Binding a strand edge and helix of an NYN domain-containing protein

An exposed β-strand edge offers backbone hydrogen bonds, but water satisfies those groups too, so a binder must also fit the side chains around them. On this target, an NYN domain-containing protein, the strand lay beside a helix, and the site mixed hydrophobic side chains with glutamates. The chemical problem was to cover the former without stranding the latter away from water or a polar partner.

The target sequence: MGNYKEEHGNDGPNVALFVDGPNMLRKEFMIDLRELRRRVLKYGKLMIAKVFINQFAPEKLIEAIINEGYECVVILAQQQEDASDVDVSLAVAAIETILARDVDVIALATRDADFLPVVQKAKEYGKRTVILGAEPGFSSSLQNAADAVEMM

The starting minibinder: RIVRLLGITIEQDKDNNIIAHLLGGGSVRFLPGKTGNFTVIDGPITYSFQIIRSESKDGNIKLDVKAAIYNKDTGEEIKNEYEFEFPRN

Predicted complex (target, then binder):
């Protein structure tokens, strides 16, 4: 038996999930954090699960994030409508994970095309990419770039 | 009863709810047997908390808290662990 790539000793792919709270966790979408987790589990073992919000998020949403086992990342904002710091913090966390963590799958829950560079960076580093989104407003460029798309 | 940590305040109400109050506003109630993982980002400063609510042998409310503060401008990091026990009301 010659040398070849060994497949033993792995428990399957490791998944990191980053959820764009302001974009995805809106009343009109009725997105369930348990369903998000269930969807990504088909891609591997969920090692990192982070939800990014600001301090004005509804208390019941924060409770759901914590009780479903997500890390709740709160970025303090000056105004309730300001999501720019949330977007930046999510992108930084995802890039750091791509570069420095032992994960195989990068999953982003967002509709926002501004995260296309994150998807492209993940692909450059050989990570499988999964985008979870919902209509309306689900970026077609984001969907076309990702290896897999989950329509919520 | 109230416990004050940097970036977060934790209180027990009369119904034995454990409520965390976040820097800048907002609050969350911890359910028994759950682990709460928070990160609060305030400019260059990151507050990270892991809070585990459990029941002590005597039936009291036990909180295990891991806390960290990181300043990205200075590179300074402070890590602390706390254990609190609250009689039930």
């Amino acid at each position: 038996m010659g040398n070849y790539k060994e497949e033993h000793g792995n428990d399957g792919p490791n998944v990191a999930l980053f959820v764009d709270g302001p974009n995805m966790l809106r009343k009109e979408f009725m997105i369930d954090l348990r369903e998000l987790r269930r969807r990504v589990l088909k891609y591997g073992k969920l090692m990192i699960a982070k939800v990014f919000i600001n301090q004005f998020a509804p208390e019941k949403l924060i409770e759901a994030i914590i009780n479903e086992g997500y890390e709740c990342v709160v970025i303090l904002a000056q105004q309730q409508e300001d999501a720019s710091d949330v977007d930046v913090s999510l992108a930084v966390a995802a890039i750091e994970t791509i570069l420095a963590r032992d994960v195989d799958v990068i999953a982003l829950a967002t509709r926002d095309a501004d995260f296309l560079p994150v998807v492209q960076k993940a692909k450059e580093y050989g990570k499988r990419t999964v985008i979870l989104g919902a209509e309306p407003g689900f970026s077609s460029s984001l969907q076309n770039a990702a290896d897999a798309v989950e329509m919520m | 009863r109230i416990v004050r940590l940097l970036g977060i305040t934790i209180e027990q109400d009369k119904d034995n709810n454990i409520i965390a109050h976040l820097l800048g506003g907002g609050s969350v109630r911890f359910l028994p047997g759950k682990t709460g993982n928070f990160t609060v980002i305030d400019g260059p400063i990151t507050y990270s908390f892991q809070i585990i609510r459990s029941e002590s042998k005597d039936g009291n409310i036990k909180l295990d808290v891991k806390a960290a503060i990181y300043n990205k401008d200075t590179g300074e990091e402070i890590k602390n662990e706390y254990e609190f026990e609250f009689p039930r009301n």

All structures and effects on binding described here were computed, and experiments would be needed to confirm them.

In the starting model, N37, T39 and I41 of the binder's fifth strand paired with the backbone of target C72, V74 and L76. The binder's fourth strand and the following loop lay along the target helix bearing E59, I62, E63, I66 and N67. Each mutant was made from the template, meaning the best design up to that point, and compared with it.

Mutant 1. F30->L scored above the starting design and became the template. The phenylalanine, in the binder's fourth strand, had only grazed target I66, and the leucine lightly touched both I66 and N67. A smaller, more flexible side chain may have sat more easily beside the helix, although such faint contacts explained little.

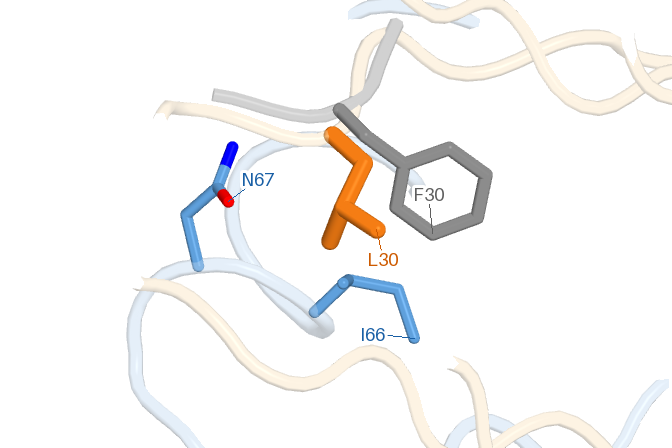
F30->L beside target I66 and N67, with the old side chain in gray, the new one in orange and target residues in blue. Throughout, dashed lines are the polar contacts of just the one model drawn; the description keeps to bonds found in a majority of the models.

Mutant 2. L23->A + R29->Y scored far below the template and was dropped. Alanine in the binder loop gave up most of the leucine's hydrophobic contact with target L76. At binder position 29, the backbone hydrogen bond to target N67 disappeared, and the tyrosine only brushed E63. Either loss could have accounted for the result.

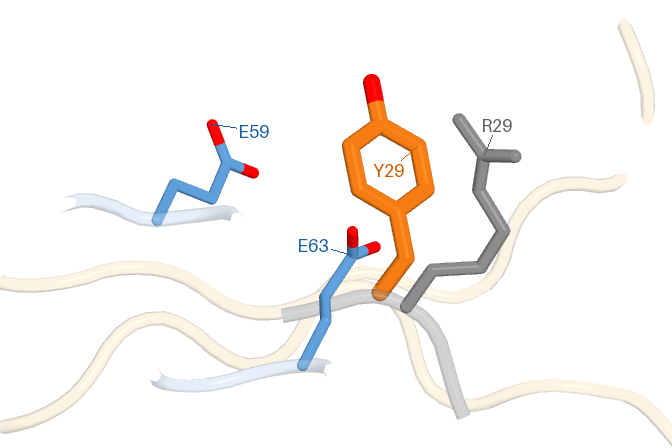
R29->Y with target E59 and E63.

Mutant 3. S27->R was predicted to be helpful and was carried forward. The serine, in the binder's fourth strand, had hydrogen-bonded to target E59. Arginine lay against that glutamate and formed a salt bridge with it, which suggested that a long, positive side chain suited this acidic part of the helix.

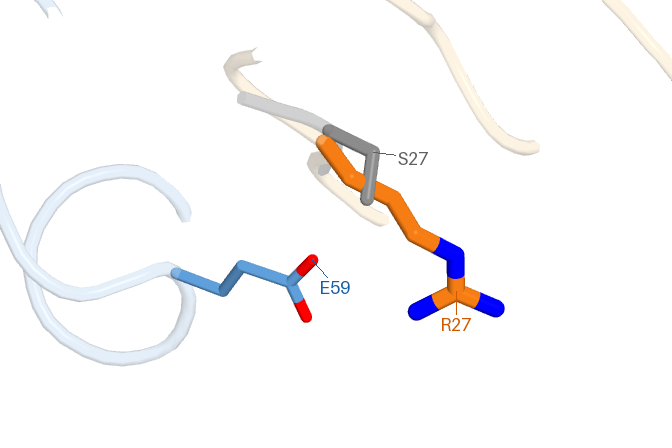
S27->R with target E59.

Mutant 4. N37->R + T39->F was predicted to bind far worse, so the template stood. Both fifth-strand positions kept their backbone pairing, but the hydrogen bond from binder T39 to target E71 gave way to a phenyl ring against E71 and V73. Covering a carboxylate while removing its partner may have been costly, though the arginine could also have contributed. A new contact between binder F38 and target C72 did not compensate.

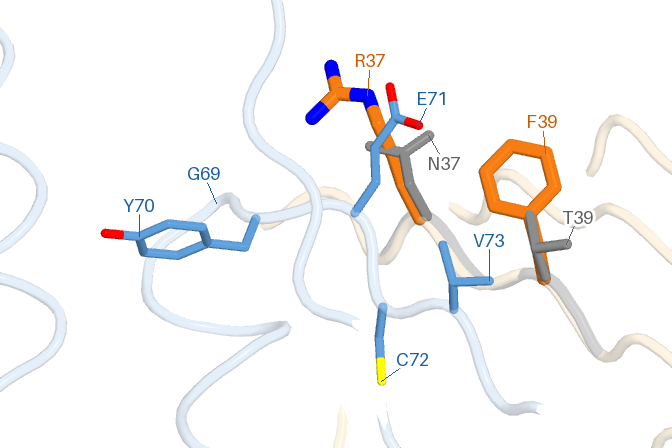
N37->R + T39->F along the target segment from G69 to V73.

Mutant 5. K34->T + N37->L was expected to hurt and was not kept. Binder K34 had hydrogen-bonded to the backbone of target N67, which the shorter threonine scarcely reached. Leucine preserved the asparagine's contact with target E71 and its pairing with C72. The lost bond was the visible change, but a nonpolar group beside E71 may also have mattered.

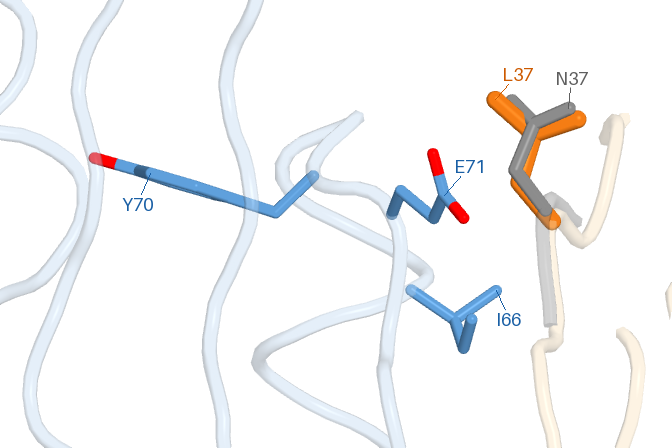
N37->L with target I66, Y70 and E71.

Mutant 6. L22->R + G36->N scored far below the template and was discarded. Binder L22, in the third strand, had made glancing contact with target V74, as binder G36 had with I66. The mutant could not be placed reliably on the target, so its contacts were unknown. A charge near hydrophobic surface, or a side chain where glycine had left room, might have disturbed the interface or the binder's fold.

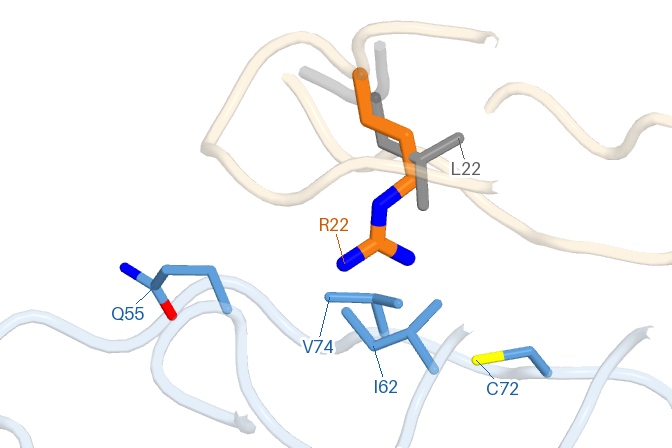
L22->R, laid onto the template's pose, with target Q55, I62, C72 and V74.

Mutant 7. A20->I + V40->I was predicted to bind better, and both substitutions entered the template. Binder position 40 still rested against target L76, now with a larger side chain, while position 20 in the third strand had no lasting target contact before or after. Binder L22 gained contact with target I62, and binder R27 traded its packing and salt bridge with E59 for a backbone hydrogen bond. Fuller hydrophobic packing was a plausible cause, but neither substitution was tested alone.

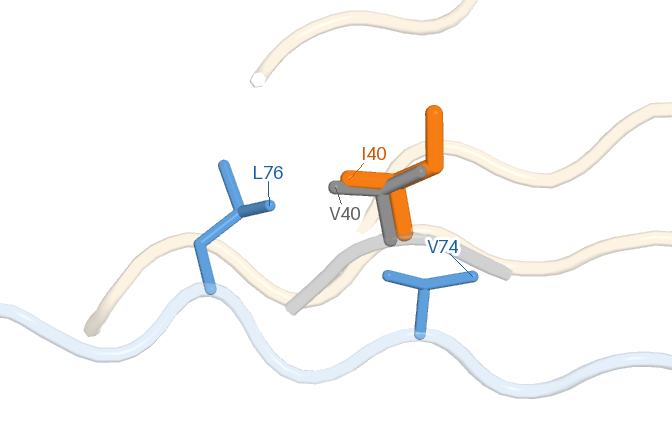
V40->I with target V74 and L76.

Mutant 8. R27->K + L31->K was predicted to be harmful and was set aside. Binder K27 touched target E59 and the loop residue K31 touched target N67, but neither kept its predecessor's backbone hydrogen bond. Binder L22 also left I62, and binder R29 lost its packing and backbone bond with E63. The fit along the helix appeared to loosen even though position 27 stayed positive.

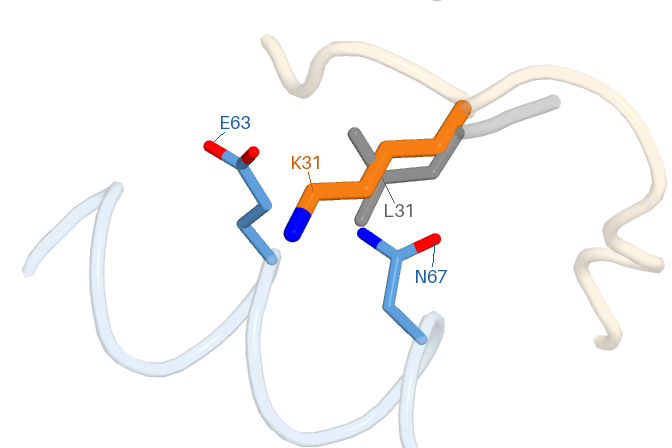
L31->K with target E63 and N67.

Mutant 9. T39->S was predicted to be harmless but brought no gain, so threonine stayed. Serine retained the hydrogen bond to target E71, the pairing with C72 and V74, and the contact with V73. Taken with mutant 4, this suggested that the hydroxyl or the small size mattered more than threonine's methyl group.

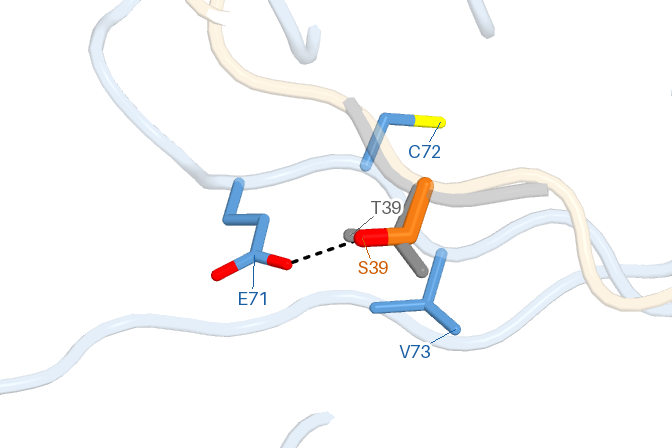
T39->S with target E71, C72 and V73.

Mutant 10. N37->H + F38->L scored above the template and replaced it. Histidine met target E71 and C72 just as asparagine had. At binder position 38, phenylalanine had leaned on I66 in the target helix, whereas leucine settled against C72 in the strand, and binder L22 lost its contact with I62. Leucine may have fitted better between helix and strand, although this mutant could not separate the two substitutions.

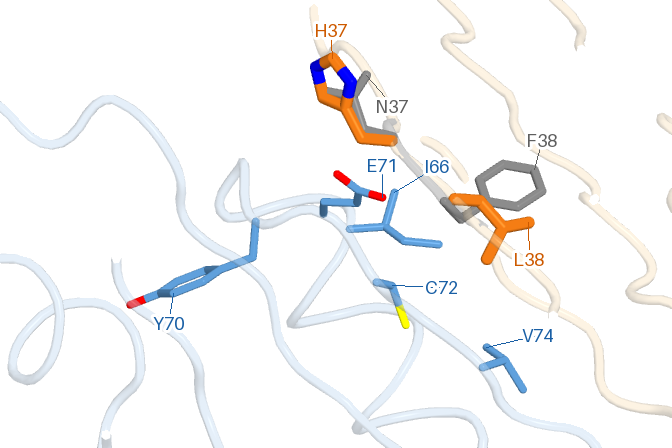
N37->H + F38->L with target I66, Y70, E71, C72 and V74.

Mutant 11. L31->F scored level with the template, which kept its leucine. The ring maintained the binder loop's contact and backbone hydrogen bond with target N67 and also reached E63. Extra nonpolar surface against a glutamate apparently offered little.

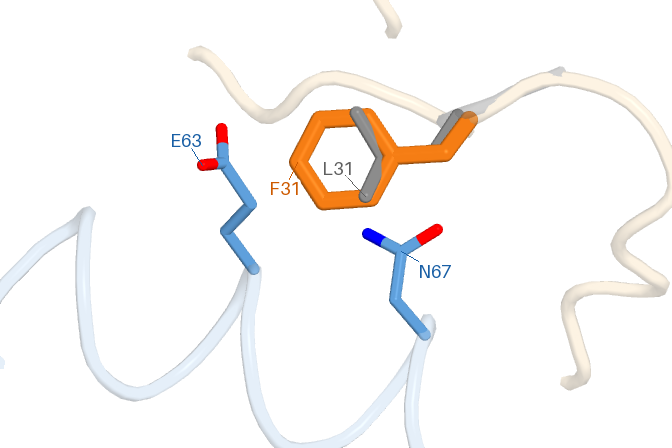
L31->F with target E63 and N67.

Mutant 12. H37->S was expected neither to help nor to hurt, and was not adopted. Serine still touched target E71 and paired with C72, while binder V28 gained contact with target I66. Since the pairing used only backbone atoms, the histidine ring seemed dispensable.

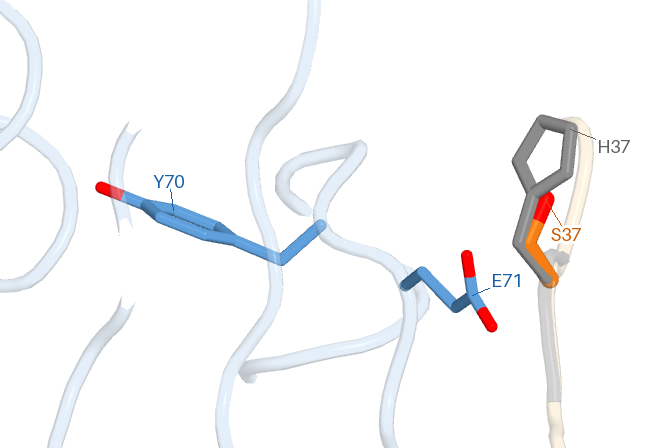
H37->S with target Y70 and E71.

Mutant 13. H37->N + E77->V was predicted to bind about as well as the template, which remained in place. The restored asparagine kept the contacts with target E71 and C72, and binder V28 again reached I66. Binder position 77, in the eighth strand, had no persistent target contact in either form. Unless the two substitutions offset each other, this pointed to F38->L as the useful part of mutant 10.

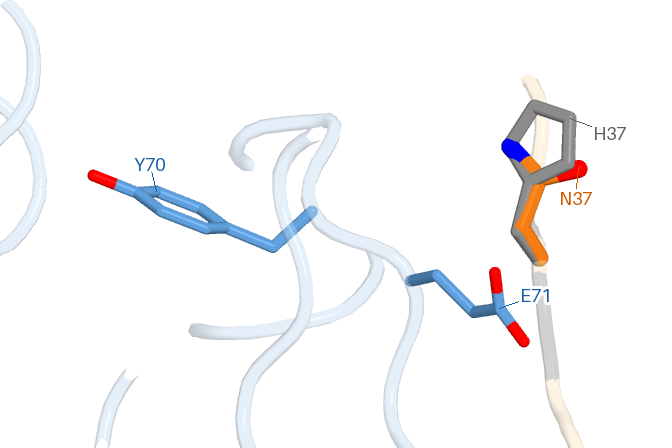
H37->N with target Y70 and E71.

Mutant 14. D42->I scored below the template and was dropped. Isoleucine, in the binder's fifth strand, kept the aspartate's contact with target L76 and added Q78, while binder L22 and V28 gained contacts with target I62 and I66, respectively. These additions did not explain the decline. Perhaps the position was exposed enough to favor a well-hydrated side chain.

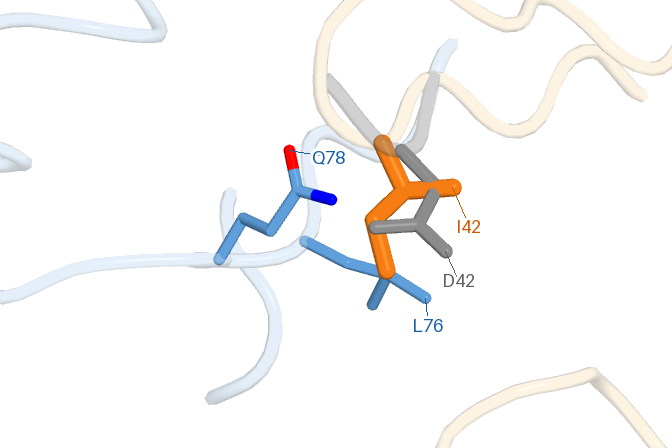
D42->I with target L76 and Q78.

Mutant 15. G36->P + I41->A was predicted to be very harmful and was rejected. Alanine kept the backbone pairing and touched target I75, but lost isoleucine's contact with V73. Proline pressed against target I66 and binder K34 against N67, while binder R27 and L31 lost their backbone bonds to the helix and R29 its packing on E63. Both reduced hydrophobic cover and proline's constrained backbone were plausible causes.

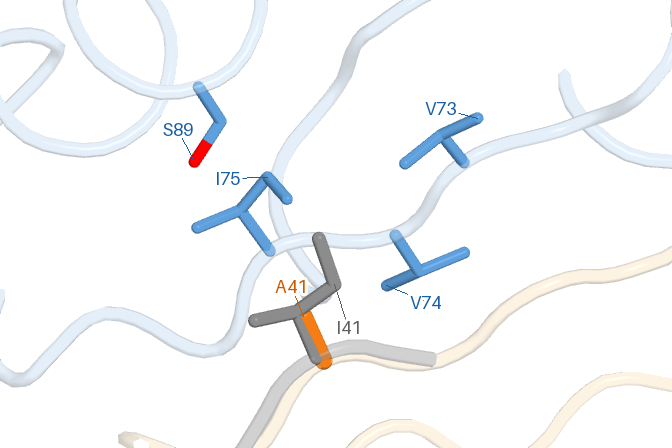
I41->A with target V73, V74, I75 and S89.

Mutant 16. R29->H + L30->E was expected to hurt greatly, leaving the template unchanged. Histidine touched target E59 and kept a backbone bond to E63, but lost arginine's salt bridge with E63 and backbone bond to N67. The new glutamate grazed E63 instead of I66 and N67. Binder R27 lost its bond to E59, and L31 let go of N67, which binder P32 now touched. Removing a positive charge and adding a negative one probably made a poor match for the acidic helix.

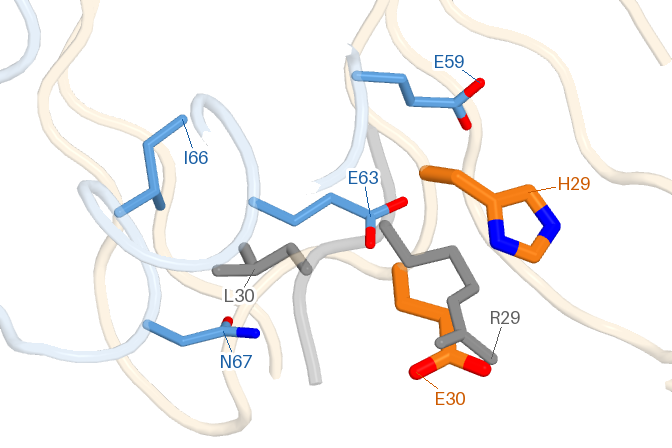
R29->H + L30->E with target E59, E63, I66 and N67.

Mutant 17. L31->K + L38->F was predicted to bind far worse and was not kept. Lysine preserved the loop's contacts with target N67, phenylalanine turned from target C72 back to I66, and binder R29 lost its backbone bond to E63. The result agreed with a preference for leucine at both positions, as mutants 8 and 10 had hinted, without showing which mattered more.

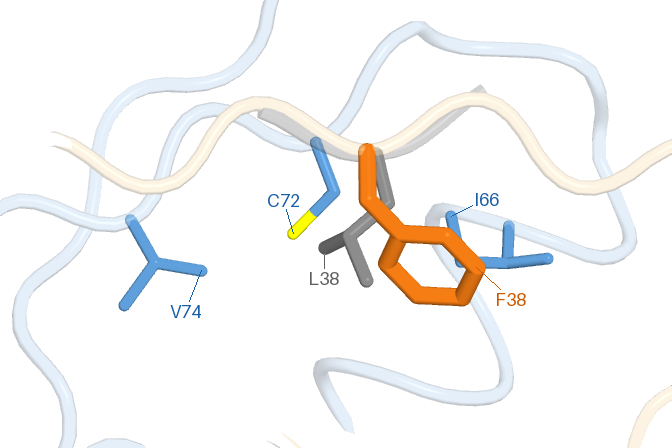
L38->F with target I66, C72 and V74.

The best design overall was mutant 10, which carried A20->I + S27->R + F30->L + N37->H + F38->L + V40->I. It scored far above the start, and its interface was predicted with confidence.

Its sequence: RIVRLLGITIEQDKDNNIIIHLLGGGRVRLLPGKTGHLTIIDGPITYSFQIIRSESKDGNIKLDVKAAIYNKDTGEEIKNEYEFEFPRN

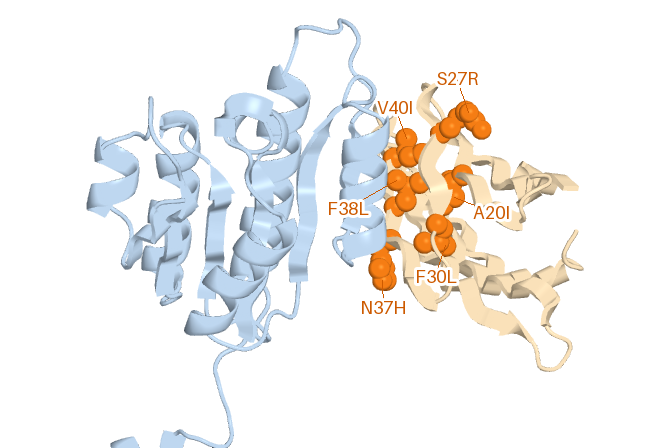
The whole final complex, with the target in pale blue, the binder in pale orange and side chains that differ from the start as orange spheres.

Along the target strand, the predictions favored backbone pairing through binder positions 37, 39 and 41. Position 37 accepted histidine, asparagine or serine, position 39 suited a small hydroxyl-bearing residue facing target E71, and isoleucine at 41 covered target V73 and I75. Around that pairing, the favored designs had aliphatic side chains: leucine at binder positions 23, 30 and 38, and isoleucine at 20 and 40, a pair tested only together.

Along the target helix, the predictions favored arginine at binder positions 27 and 29 opposite E59 and E63, with binder V28 against I62 and leucine or phenylalanine at 31 beside N67. They disfavored isoleucine in place of binder D42. On the less certain evidence of paired substitutions, they also argued against an acid at 30, lysine at 31, arginine at 22, an aromatic ring at 39, shorter side chains at 23, 34 or 41, and replacing the glycine at 36.